Antibody Fv mutations at the interface with a Bacteroidota UPF0175 family protein

The binding site on this UPF0175 family protein from Bacteroidota mixes aromatic and aliphatic side chains with lysine, arginine and glutamate. An antibody has to cover the nonpolar surface while compensating any charged groups that it shields from water.

Target sequence: MGILITDQMLTQANVPEAQMRLELAIFLFEKQLYTLGKAAELAQVHQFVLQKELARREIPMHYNEEDYQQDLLTLQRLSEKE

Starting Fv: VH: EVQLLESGGGLVQPGGSLRLSCAASGFTFRYGEMMWVRQAPGKGLEWVSGILIIYGSTVYADSVKGRFTISRDNSKNTLYLQMNSLRAEDTAVYYCAYEGLRRGSDDGFIIWGQGTMVTVSS VL: DIQMTQSPSTLSASVGDRVTITCRASQSVFNYLAWYQQKPGKAPKLLIYKASSLESGVPSRFSGSGSGTEFTLTISSLQPDDFATYYCQQDFGFGTFGQGTKVEIK

Modelled complex:
């Protein structure tokens, strides 16, 4: 017995199949239900690619005040060169 | 002053080795991705290698896999590319780049170095 | 590896022309696509990130569109400073680049 996400369901949600695979893979990995390798297989991407997406989603959670202040200074310095 | 500065390029014979450095000034590596990108004379940009800062995971283009090693030294705020078994087709300007993120936004920023020339010739 | 196919390879245009460059990915890169401008002897300069977001300090005549596998860079009215080579780069996977489009004076 399995769960089927049909083309109709994806269309109604306005979600491309590739996006749904990625979201499901990340959910299963973050819940510790799938390993990184199994999740990457589900998403049909290389493990590095999945880690890159995980990093994008985790940075706000792991991003302390010091890191934020340093990034603001970096952006300010980049803008001032203009 | 925010910048990346590559060094270590030069002339080397086929089969030789070089180690490229990419030193950051005005900022430190925190999150995001560091990468090496090369450009052969008169040719386009070619991604060579990447490292995810938070995880330390590395990947390489097939053309360099097994010969090049990307690494970093956080205490020196520096990214490295160890290049072994060099071939004529590795002749290029090598750029390093850093992609960081702003908190509270999906928007990132990217910093490029000015490049260092590697020439592999008999 | 995700392959990026860019077209045209070379484009001849006059000041004031509308210029369109396209980029195709071999699989979906979602909106993780950047456009770069490069002039001889210089590092690439970021123009557009996340397919359609304009980088700070880049003139508003540059715009990007697309998602998934098809992307377009448009210059609404070409200026003398815009004669350069343009690259797309996907940033979902290993950061591969298109082959480049050289924009030349007609």
């Amino acid at each position: 017995m399995g769960i089927l996400i049909t083309d109709q369901m994806l269309t109604q949600a306005n979600v491309p199949e590739a996006q749904m695979r990625l979201e499901l893979a990340i959910f299963l990995f973050e819940k510790q239900l799938y390993t990184l390798g199994k999740a990457a297989e589900l998403a049909q991407v290389h493990q590095f690619v999945l880690q890159k997406e995980l990093a994008r989603r985790e940075i706000p959670m792991h991003y302390n005040e010091e890191d934020y202040q340093q990034d603001l200074l970096t952006l300010q310095r980049l803008s001032e060169k203009e | 002053e925010v910048q990346l500065l590559e060094s270590g390029g030069g002339l080397v014979q086929p089969g030789g080795s070089l180690r490229l450095s990419c030193a950051a000034s005005g900022f430190t590596f925190r999150y995001g991705e560091m990468m090496w990108v090369r450009q052969a004379p008169g040719k386009g940009l070619e991604w060579v290698s990447g490292i995810l800062i938070i995880y330390g995971s590395t990947v390489y283009a097939d053309s360099v896999k097994g010969r090049f090693t990307i690494s970093r030294d956080n205490s020196k705020n520096t990214l490295y590319l160890q290049m072994n078994s060099l071939r004529a087709e590795d002749t290029a300007v090598y750029y390093c780049a850093y992609e960081g993120l702003r908190r509270g936004s999906d928007d990132g920023f990217i910093i490029w170095g000015q490049g260092t020339m590697v020439t592999v010739s008999s | 590896d995700i392959q990026m196919t860019q077209s045209p390879s070379t484009l001849s245009a006059s000041v004031g022309d509308r210029v369109t460059i396209t980029c195709r990915a071999s699989q979906s890169v979602f909106n993780y696509l950047a456009w770069y401008q490069q002039k001889p002897g210089k590092a690439p300069k970021l123009l557009i990130y996340k397919a359609s977001s304009l980088e700070s300090g880049v003139p508003s005549r540059f715009s990007g569109s697309g998602s998934g596998t098809e992307f377009t860079l448009t210059i609404s009215s070409l200026q003398p400073d815009d004669f350069a080579t343009y690259y797309c780069q996907q940033d979902f996977g290993f950061g591969t680049f298109g082959q480049g489009t050289k924009v030349e004076i007609k």

All binding outcomes here are predictions drawn from computed structures of the antibody with its target, and neither is measured. Antibody residues are marked HC (heavy chain) or LC (light chain) and numbered sequentially along each chain; unmarked residues belong to the target. Each mutant is made from, and compared with, the best design so far, called the incumbent.

In the starting model, CDR-H2 and the light chain gather around the helical stretch from F48 to R56, with CDR-L1 also reaching A18, Q19 and L22. CDR-H1, CDR-H3 and the heavy-chain N-terminus extend over the region from I59 to L78.

Mutant 1. LC F30->W, in CDR-L1, is predicted to weaken binding. The phenylalanine rests against the helical residues A18, Q19 and L22, whereas the tryptophan mutant cannot be placed reliably on the target. The larger indole may fit this patch poorly, although there are no dependable new contacts to confirm that.

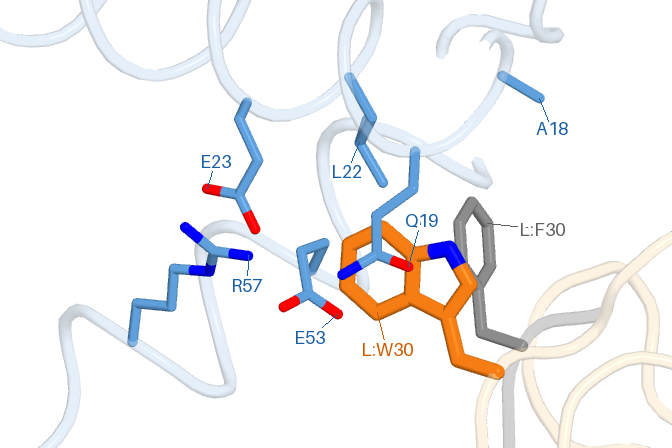
LC F30->W near A18, Q19 and L22, with the old side chain in gray, the new one in orange and target residues in blue. Only one of the repeated predictions is pictured each time, with dashes for its possible hydrogen bonds; the discussion ignores those that don't recur across predictions.

Mutant 2. HC T58->S, in CDR-H2, leaves predicted affinity essentially unchanged. Both side chains only graze F48, so the threonine methyl group seems to contribute little. Nearby, F48 exchanges a contact with HC S57 for one with HC E33. The starting design remains the incumbent.

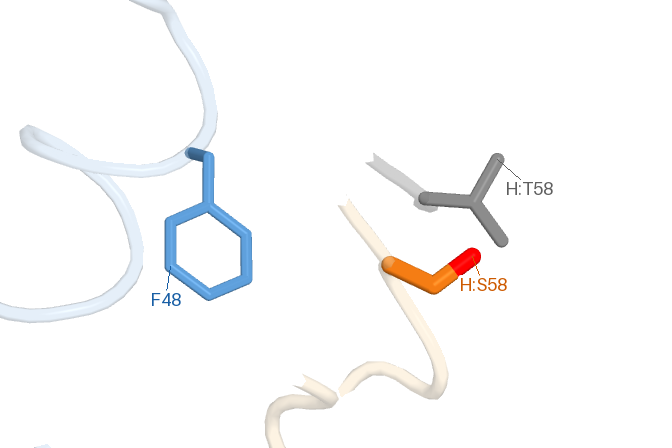
HC T58->S beside target F48.

Mutant 3. With HC Y31->H in CDR-H1, the modelled interaction is about as strong as before. Tyrosine lies against I59, H62 and Y63 and hydrogen-bonds to the H62 backbone, while the smaller histidine keeps only Y63. New contacts elsewhere may offset this: HC V2 makes a backbone hydrogen bond to K81, and HC F109 meets D71. The mutation is not retained.

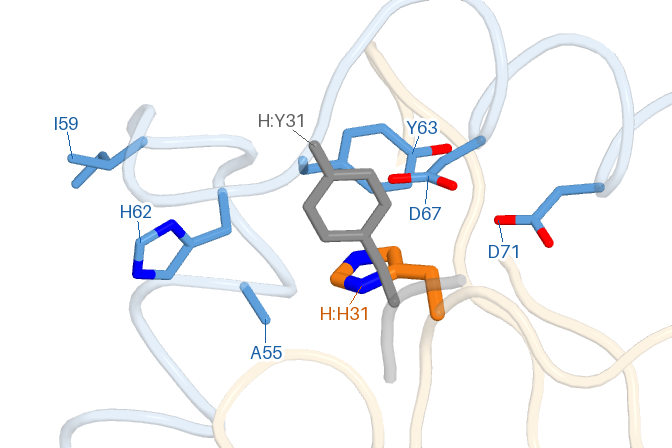
HC Y31->H with I59, H62 and Y63 of the target.

Mutant 4. HC F109->L, in CDR-H3, gives a predicted gain and becomes the incumbent. The phenylalanine sits against T74, L75 and L78, but leucine makes no lasting contact, and the antibody shifts on the target. HC V2 leaves T74 and R77, and HC G26 loses its hydrogen bond to R77, while HC E33 gains F48 and HC Y55 gains M61. The benefit plausibly comes from this repositioning, with removal of the ring letting the heavy chain settle around the central helix.

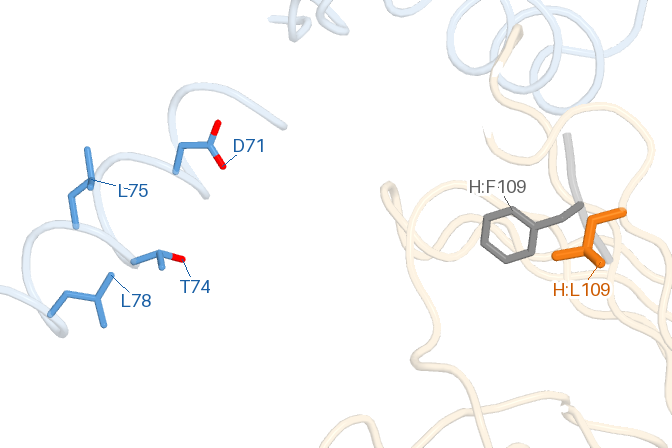
HC F109->L with target D71, T74, L75 and L78.

Mutant 5. HC E33->F, in CDR-H1, is expected to enhance affinity and is carried forward. Glutamate contacts F48 and K52 and forms a salt bridge with the lysine. Phenylalanine touches the same residues, and HC E99 takes over the salt bridge. A ring probably suits F48 and the hydrocarbon stem of K52 better, provided the charge still finds a partner. LC F92 also gains a backbone hydrogen bond to R56, while LC Y32 loses E53 and LC D91 loses its salt bridge to R56.

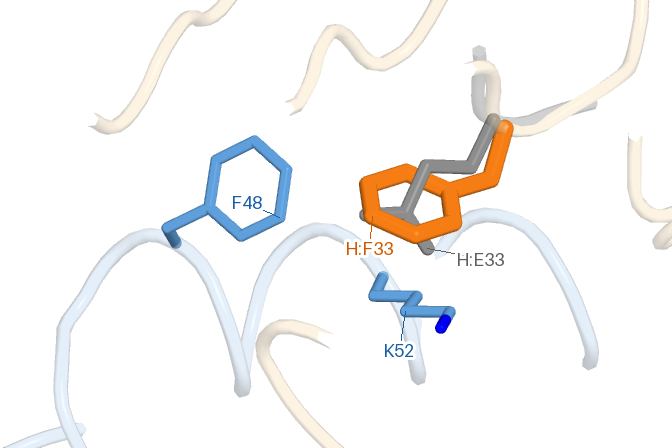
HC E33->F next to F48 and K52.

Mutant 6. Combining HC Y55->F in CDR-H2 with LC F92->I in CDR-L3 brings a predicted loss. HC F55 adds contact with L54 but lacks the hydroxyl that bonds to the I59 backbone. LC I92 keeps V49 while giving up L22, V45 and the backbone hydrogen bond to R56, and LC F94 slips off V49. Reduced light-chain packing is a plausible cause, but this pair alone cannot separate the mutations.

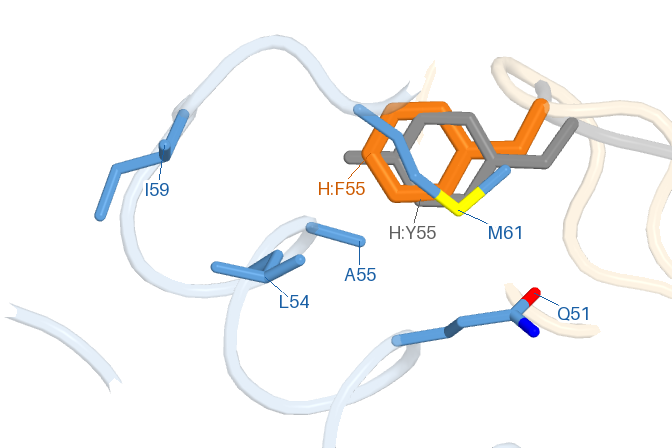
HC Y55->F among Q51, L54, A55, I59 and M61.

Mutant 7. HC S57->R in CDR-H2, together with LC Y32->G in CDR-L1, is predicted to weaken binding sharply. In the incumbent, the serine fits against F48 and hydrogen-bonds to Q51, and the tyrosine lies along R56. No trustworthy complex emerges for the mutant. Arginine may crowd a small space, and glycine removes the ring that meets R56; either or both could be responsible.

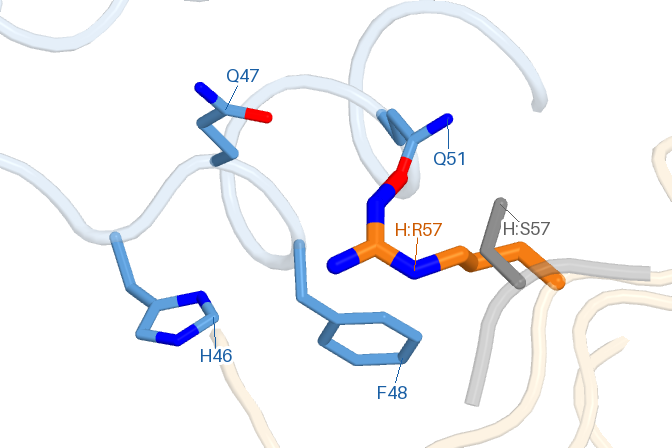
HC S57->R near target H46, Q47, F48 and Q51.

Mutant 8. The modelled interaction gets weaker with LC F92->L alone. Phenylalanine spans L22, V45 and V49, whereas leucine, like isoleucine earlier, reaches only V49 and loses the backbone hydrogen bond to R56. LC F94 again leaves V49. Restored polar contacts, from LC Y32 to E53 and from LC D91 to R56, do not make up the difference. This nonpolar patch appears to favor the breadth of an aromatic ring.

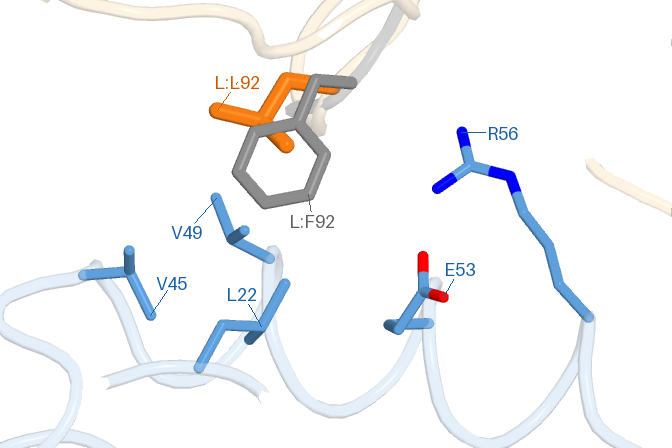
LC F92->L with L22, V45, V49 and R56.

Mutant 9. HC Y55->F by itself makes no clear difference to predicted binding, so the incumbent stands. The ring keeps Q51, A55 and M61 and adds L54, while the hydrogen bond to the I59 backbone disappears. Ring packing therefore seems to matter more than the hydroxyl. The result also points to LC F92->I as the likely source of the loss in mutant 6.

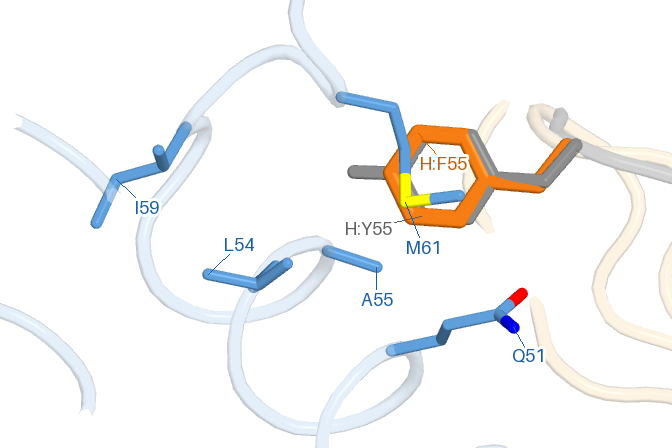
HC Y55->F beside target Q51, L54, A55, I59 and M61.

Mutant 10. HC L52->M, in CDR-H2, is expected to reduce affinity. Leucine contacts F48, Q51 and K52 along one face of the helix, and methionine retains F48 and K52 but misses Q51. Both side chains are nonpolar, which suggests that shape matters: branched leucine may fill the space better than a flexible, linear chain.

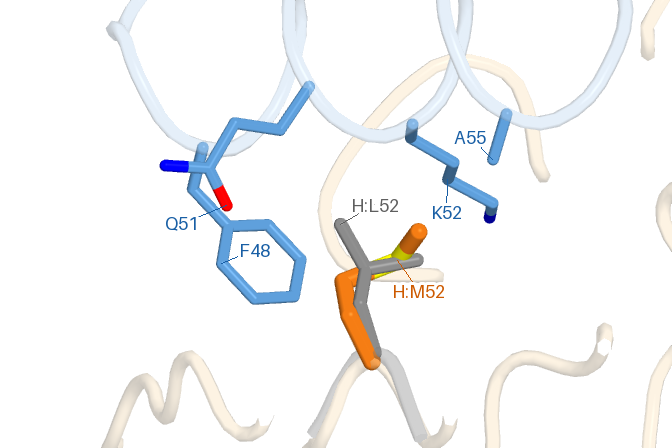
HC L52->M with F48, Q51, K52 and A55.

Mutant 11. Predicted affinity holds steady with HC T58->F, which is not adopted. The phenylalanine only brushes F48, as threonine does, and adds a marginal contact with L75. Since serine is also tolerated, this position seems too peripheral for side-chain size to matter much.

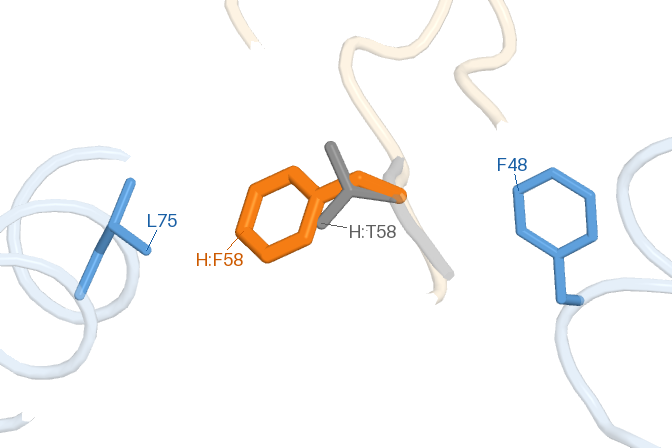
HC T58->F near F48 and L75, with the old antibody overlaid on the new pose.

Mutant 12. A predicted loss follows from HC R103->H in CDR-H3 combined with LC Y32->Q. HC R103 makes only glancing contact with R56 and E58, and histidine has no stable partner. LC Q32 scarcely reaches R56, where tyrosine packs against it. The contact of HC L101 with K52 and the backbone bond from LC F92 to R56 also go. Losing an aromatic face beside arginine may be costly, though neither mutation is tested alone.

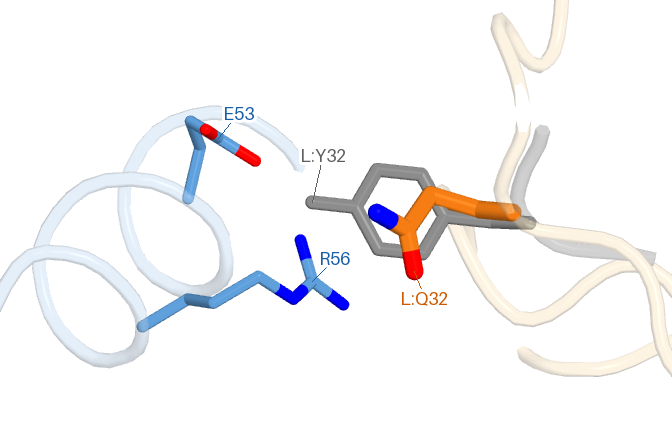
LC Y32->Q alongside E53 and R56.

Mutant 13. With HC I51->P and HC Y55->E, both in CDR-H2, the modelled interaction gets much weaker. The isoleucine hardly meets F48, but the tyrosine covers Q51, A55 and M61 and bonds to the I59 backbone. The mutant's placement is too uncertain to assign contacts. Proline could distort the backbone next to HC L52, and glutamate would put a charge on a largely nonpolar patch; their shares remain unresolved.

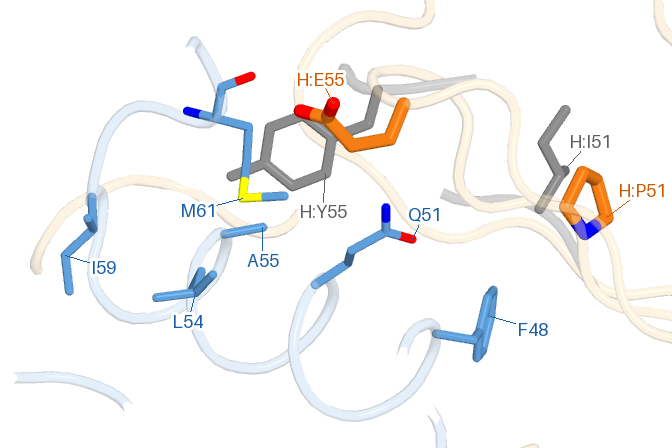
HC I51->P and HC Y55->E with target F48, Q51, A55, I59 and M61.

Mutant 14. HC F29->S in CDR-H1 plus LC D91->L in CDR-L3 is predicted to strengthen binding, and both enter the incumbent. Neither residue at HC 29 has a steady target contact. LC L91 preserves the backbone hydrogen bonds to K52 and R56, and the aspartate it replaces has already lost its original salt bridges. Elsewhere, HC Y31 gains E58 and HC Y55 gains L54. Removing an unpaired charge or relaxing CDR-H1 might help, but the local contacts do not explain the gain or assign it to either mutation.

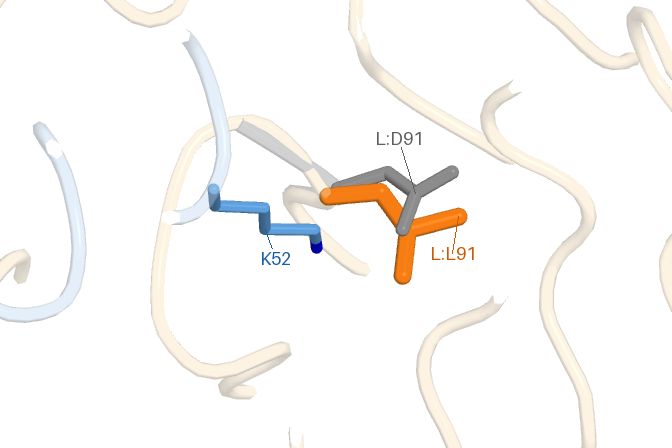
LC D91->L next to target K52.

Mutant 15. HC V59->I in CDR-H2 with HC E99->Q in CDR-H3 is predicted to be roughly neutral and is not kept. Isoleucine meets F48 as valine does, and glutamine replaces the salt bridge to K52 with a hydrogen bond. Unless opposing effects cancel, HC 59 has room for one more carbon and K52 accepts a neutral polar partner.

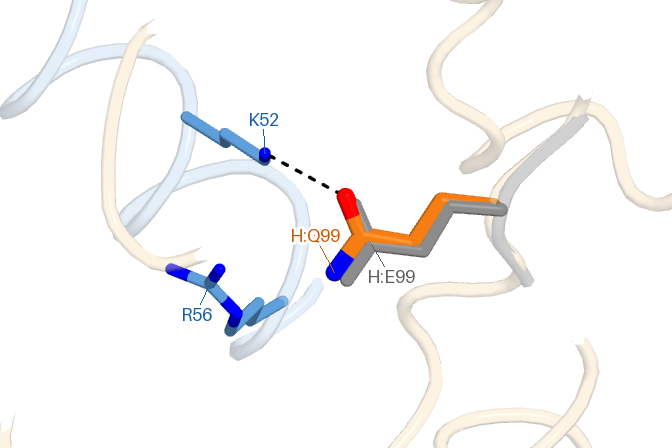
HC E99->Q with K52 and R56, the old antibody superimposed on the new pose.

Mutant 16. HC Y55->F, now made in the updated incumbent, leaves expected affinity about level. Here the tyrosine hydrogen-bonds to the backbones of both A55 and I59. Phenylalanine loses those bonds but preserves packing against Q51, L54, A55 and M61. The bonds may do little more than repay the cost of removing the hydroxyl from water. The incumbent keeps its tyrosine.

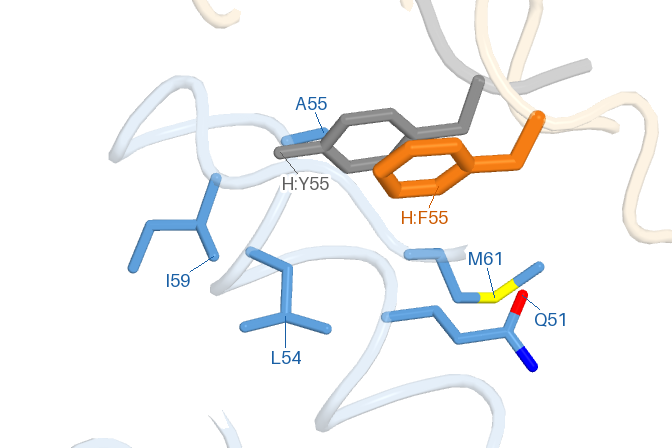
HC Y55->F shown with Q51, L54, A55, I59 and M61.

Mutant 17. HC G50->Y and HC L52->W, both in CDR-H2, produce a large predicted loss. The new tyrosine lies against F48, which glycine hardly reaches. Tryptophan keeps Q51 but trades leucine's contacts with F48 and K52 for A55 and M61. The antibody moves: HC Y55 loses Q51 and L54 while gaining a bond to the M61 backbone, and HC Y31 loses E58. The combined bulk probably displaces the loop from its fit along the helix.

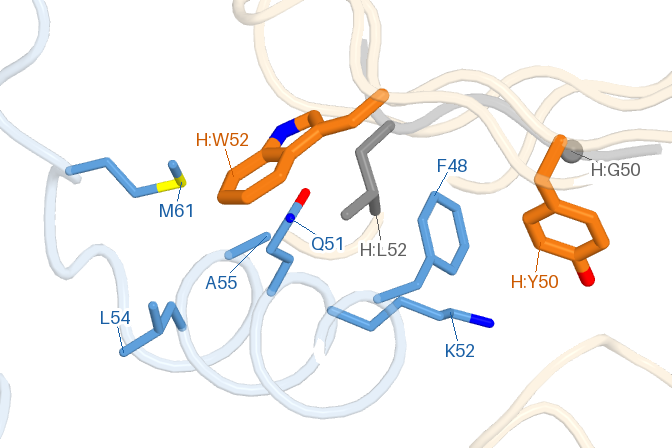
HC G50->Y and HC L52->W with F48, Q51, K52, A55 and M61.

Mutant 18. HC V59->Y is expected to reduce affinity substantially. Tyrosine keeps valine's contact with F48 and adds H46. However, HC L101 comes away from K52 and R56, and HC R102 loses its salt bridge to E58. New links from HC E99 to R56 and from LC Y32 to E53 do not compensate. Given that isoleucine is tolerated in mutant 15, the ring may be too large, disturbing the interface as far away as CDR-H3.

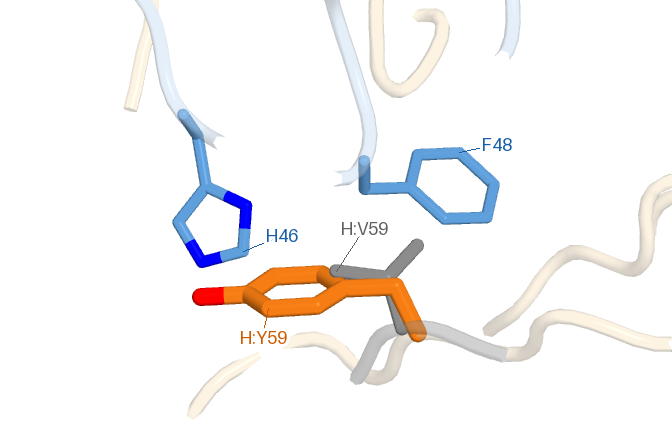
HC V59->Y beside H46 and F48.

The best design overall is mutant 14, which carries HC F29->S, HC E33->F, HC F109->L and LC D91->L. It shows a large predicted gain over the starting Fv, and its interface is modelled with confidence.

Final Fv: VH: EVQLLESGGGLVQPGGSLRLSCAASGFTSRYGFMMWVRQAPGKGLEWVSGILIIYGSTVYADSVKGRFTISRDNSKNTLYLQMNSLRAEDTAVYYCAYEGLRRGSDDGLIIWGQGTMVTVSS VL: DIQMTQSPSTLSASVGDRVTITCRASQSVFNYLAWYQQKPGKAPKLLIYKASSLESGVPSRFSGSGSGTEFTLTISSLQPDDFATYYCQQLFGFGTFGQGTKVEIK

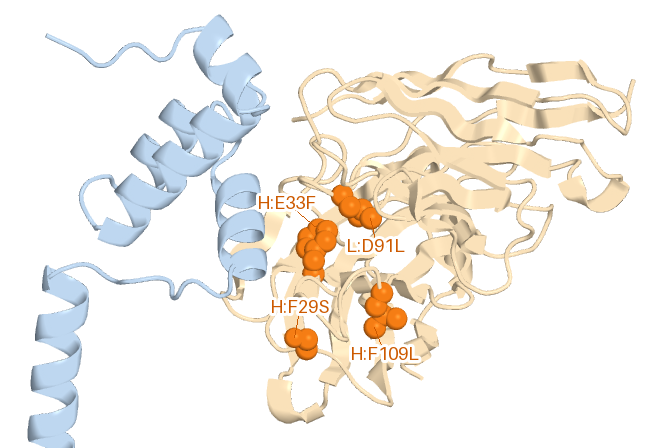
The whole final complex, with the target in pale blue, the antibody in pale orange and side chains that differ from the start as orange spheres.

The predictions favor a binder centered on the helix from F48 to R56 and its flanking loops; contact with T74 to L78 appears dispensable. Around F48 and the stem of K52, they favor closely fitted nonpolar side chains: phenylalanine at HC 33, leucine at HC 52 and a small branched residue at HC 59. Aromatic rings suit the neighboring patches, with phenylalanine at LC 92 across L22, V45 and V49, phenylalanine at LC 30 against A18, Q19 and L22, and either tyrosine or phenylalanine at HC 55 over Q51, L54, A55 and M61.

The favored design also gives the target's polar groups partners. K52 meets glutamate at HC 99, where glutamine may also serve, and both K52 and R56 bond to the CDR-L3 backbone. LC Y32 and HC L101 lie against R56, HC R102 pairs with E58, and HC S57 bonds to Q51, although their individual contributions are not isolated.

The predictions disfavor leucine or isoleucine at LC 92, methionine at HC 52, tryptophan at LC 30 and especially tyrosine at HC 59. On evidence from paired mutations only, they also argue against added bulk at HC 50 and HC 52, charge at HC 55 or HC 57, proline at HC 51 and loss of the ring at LC 32.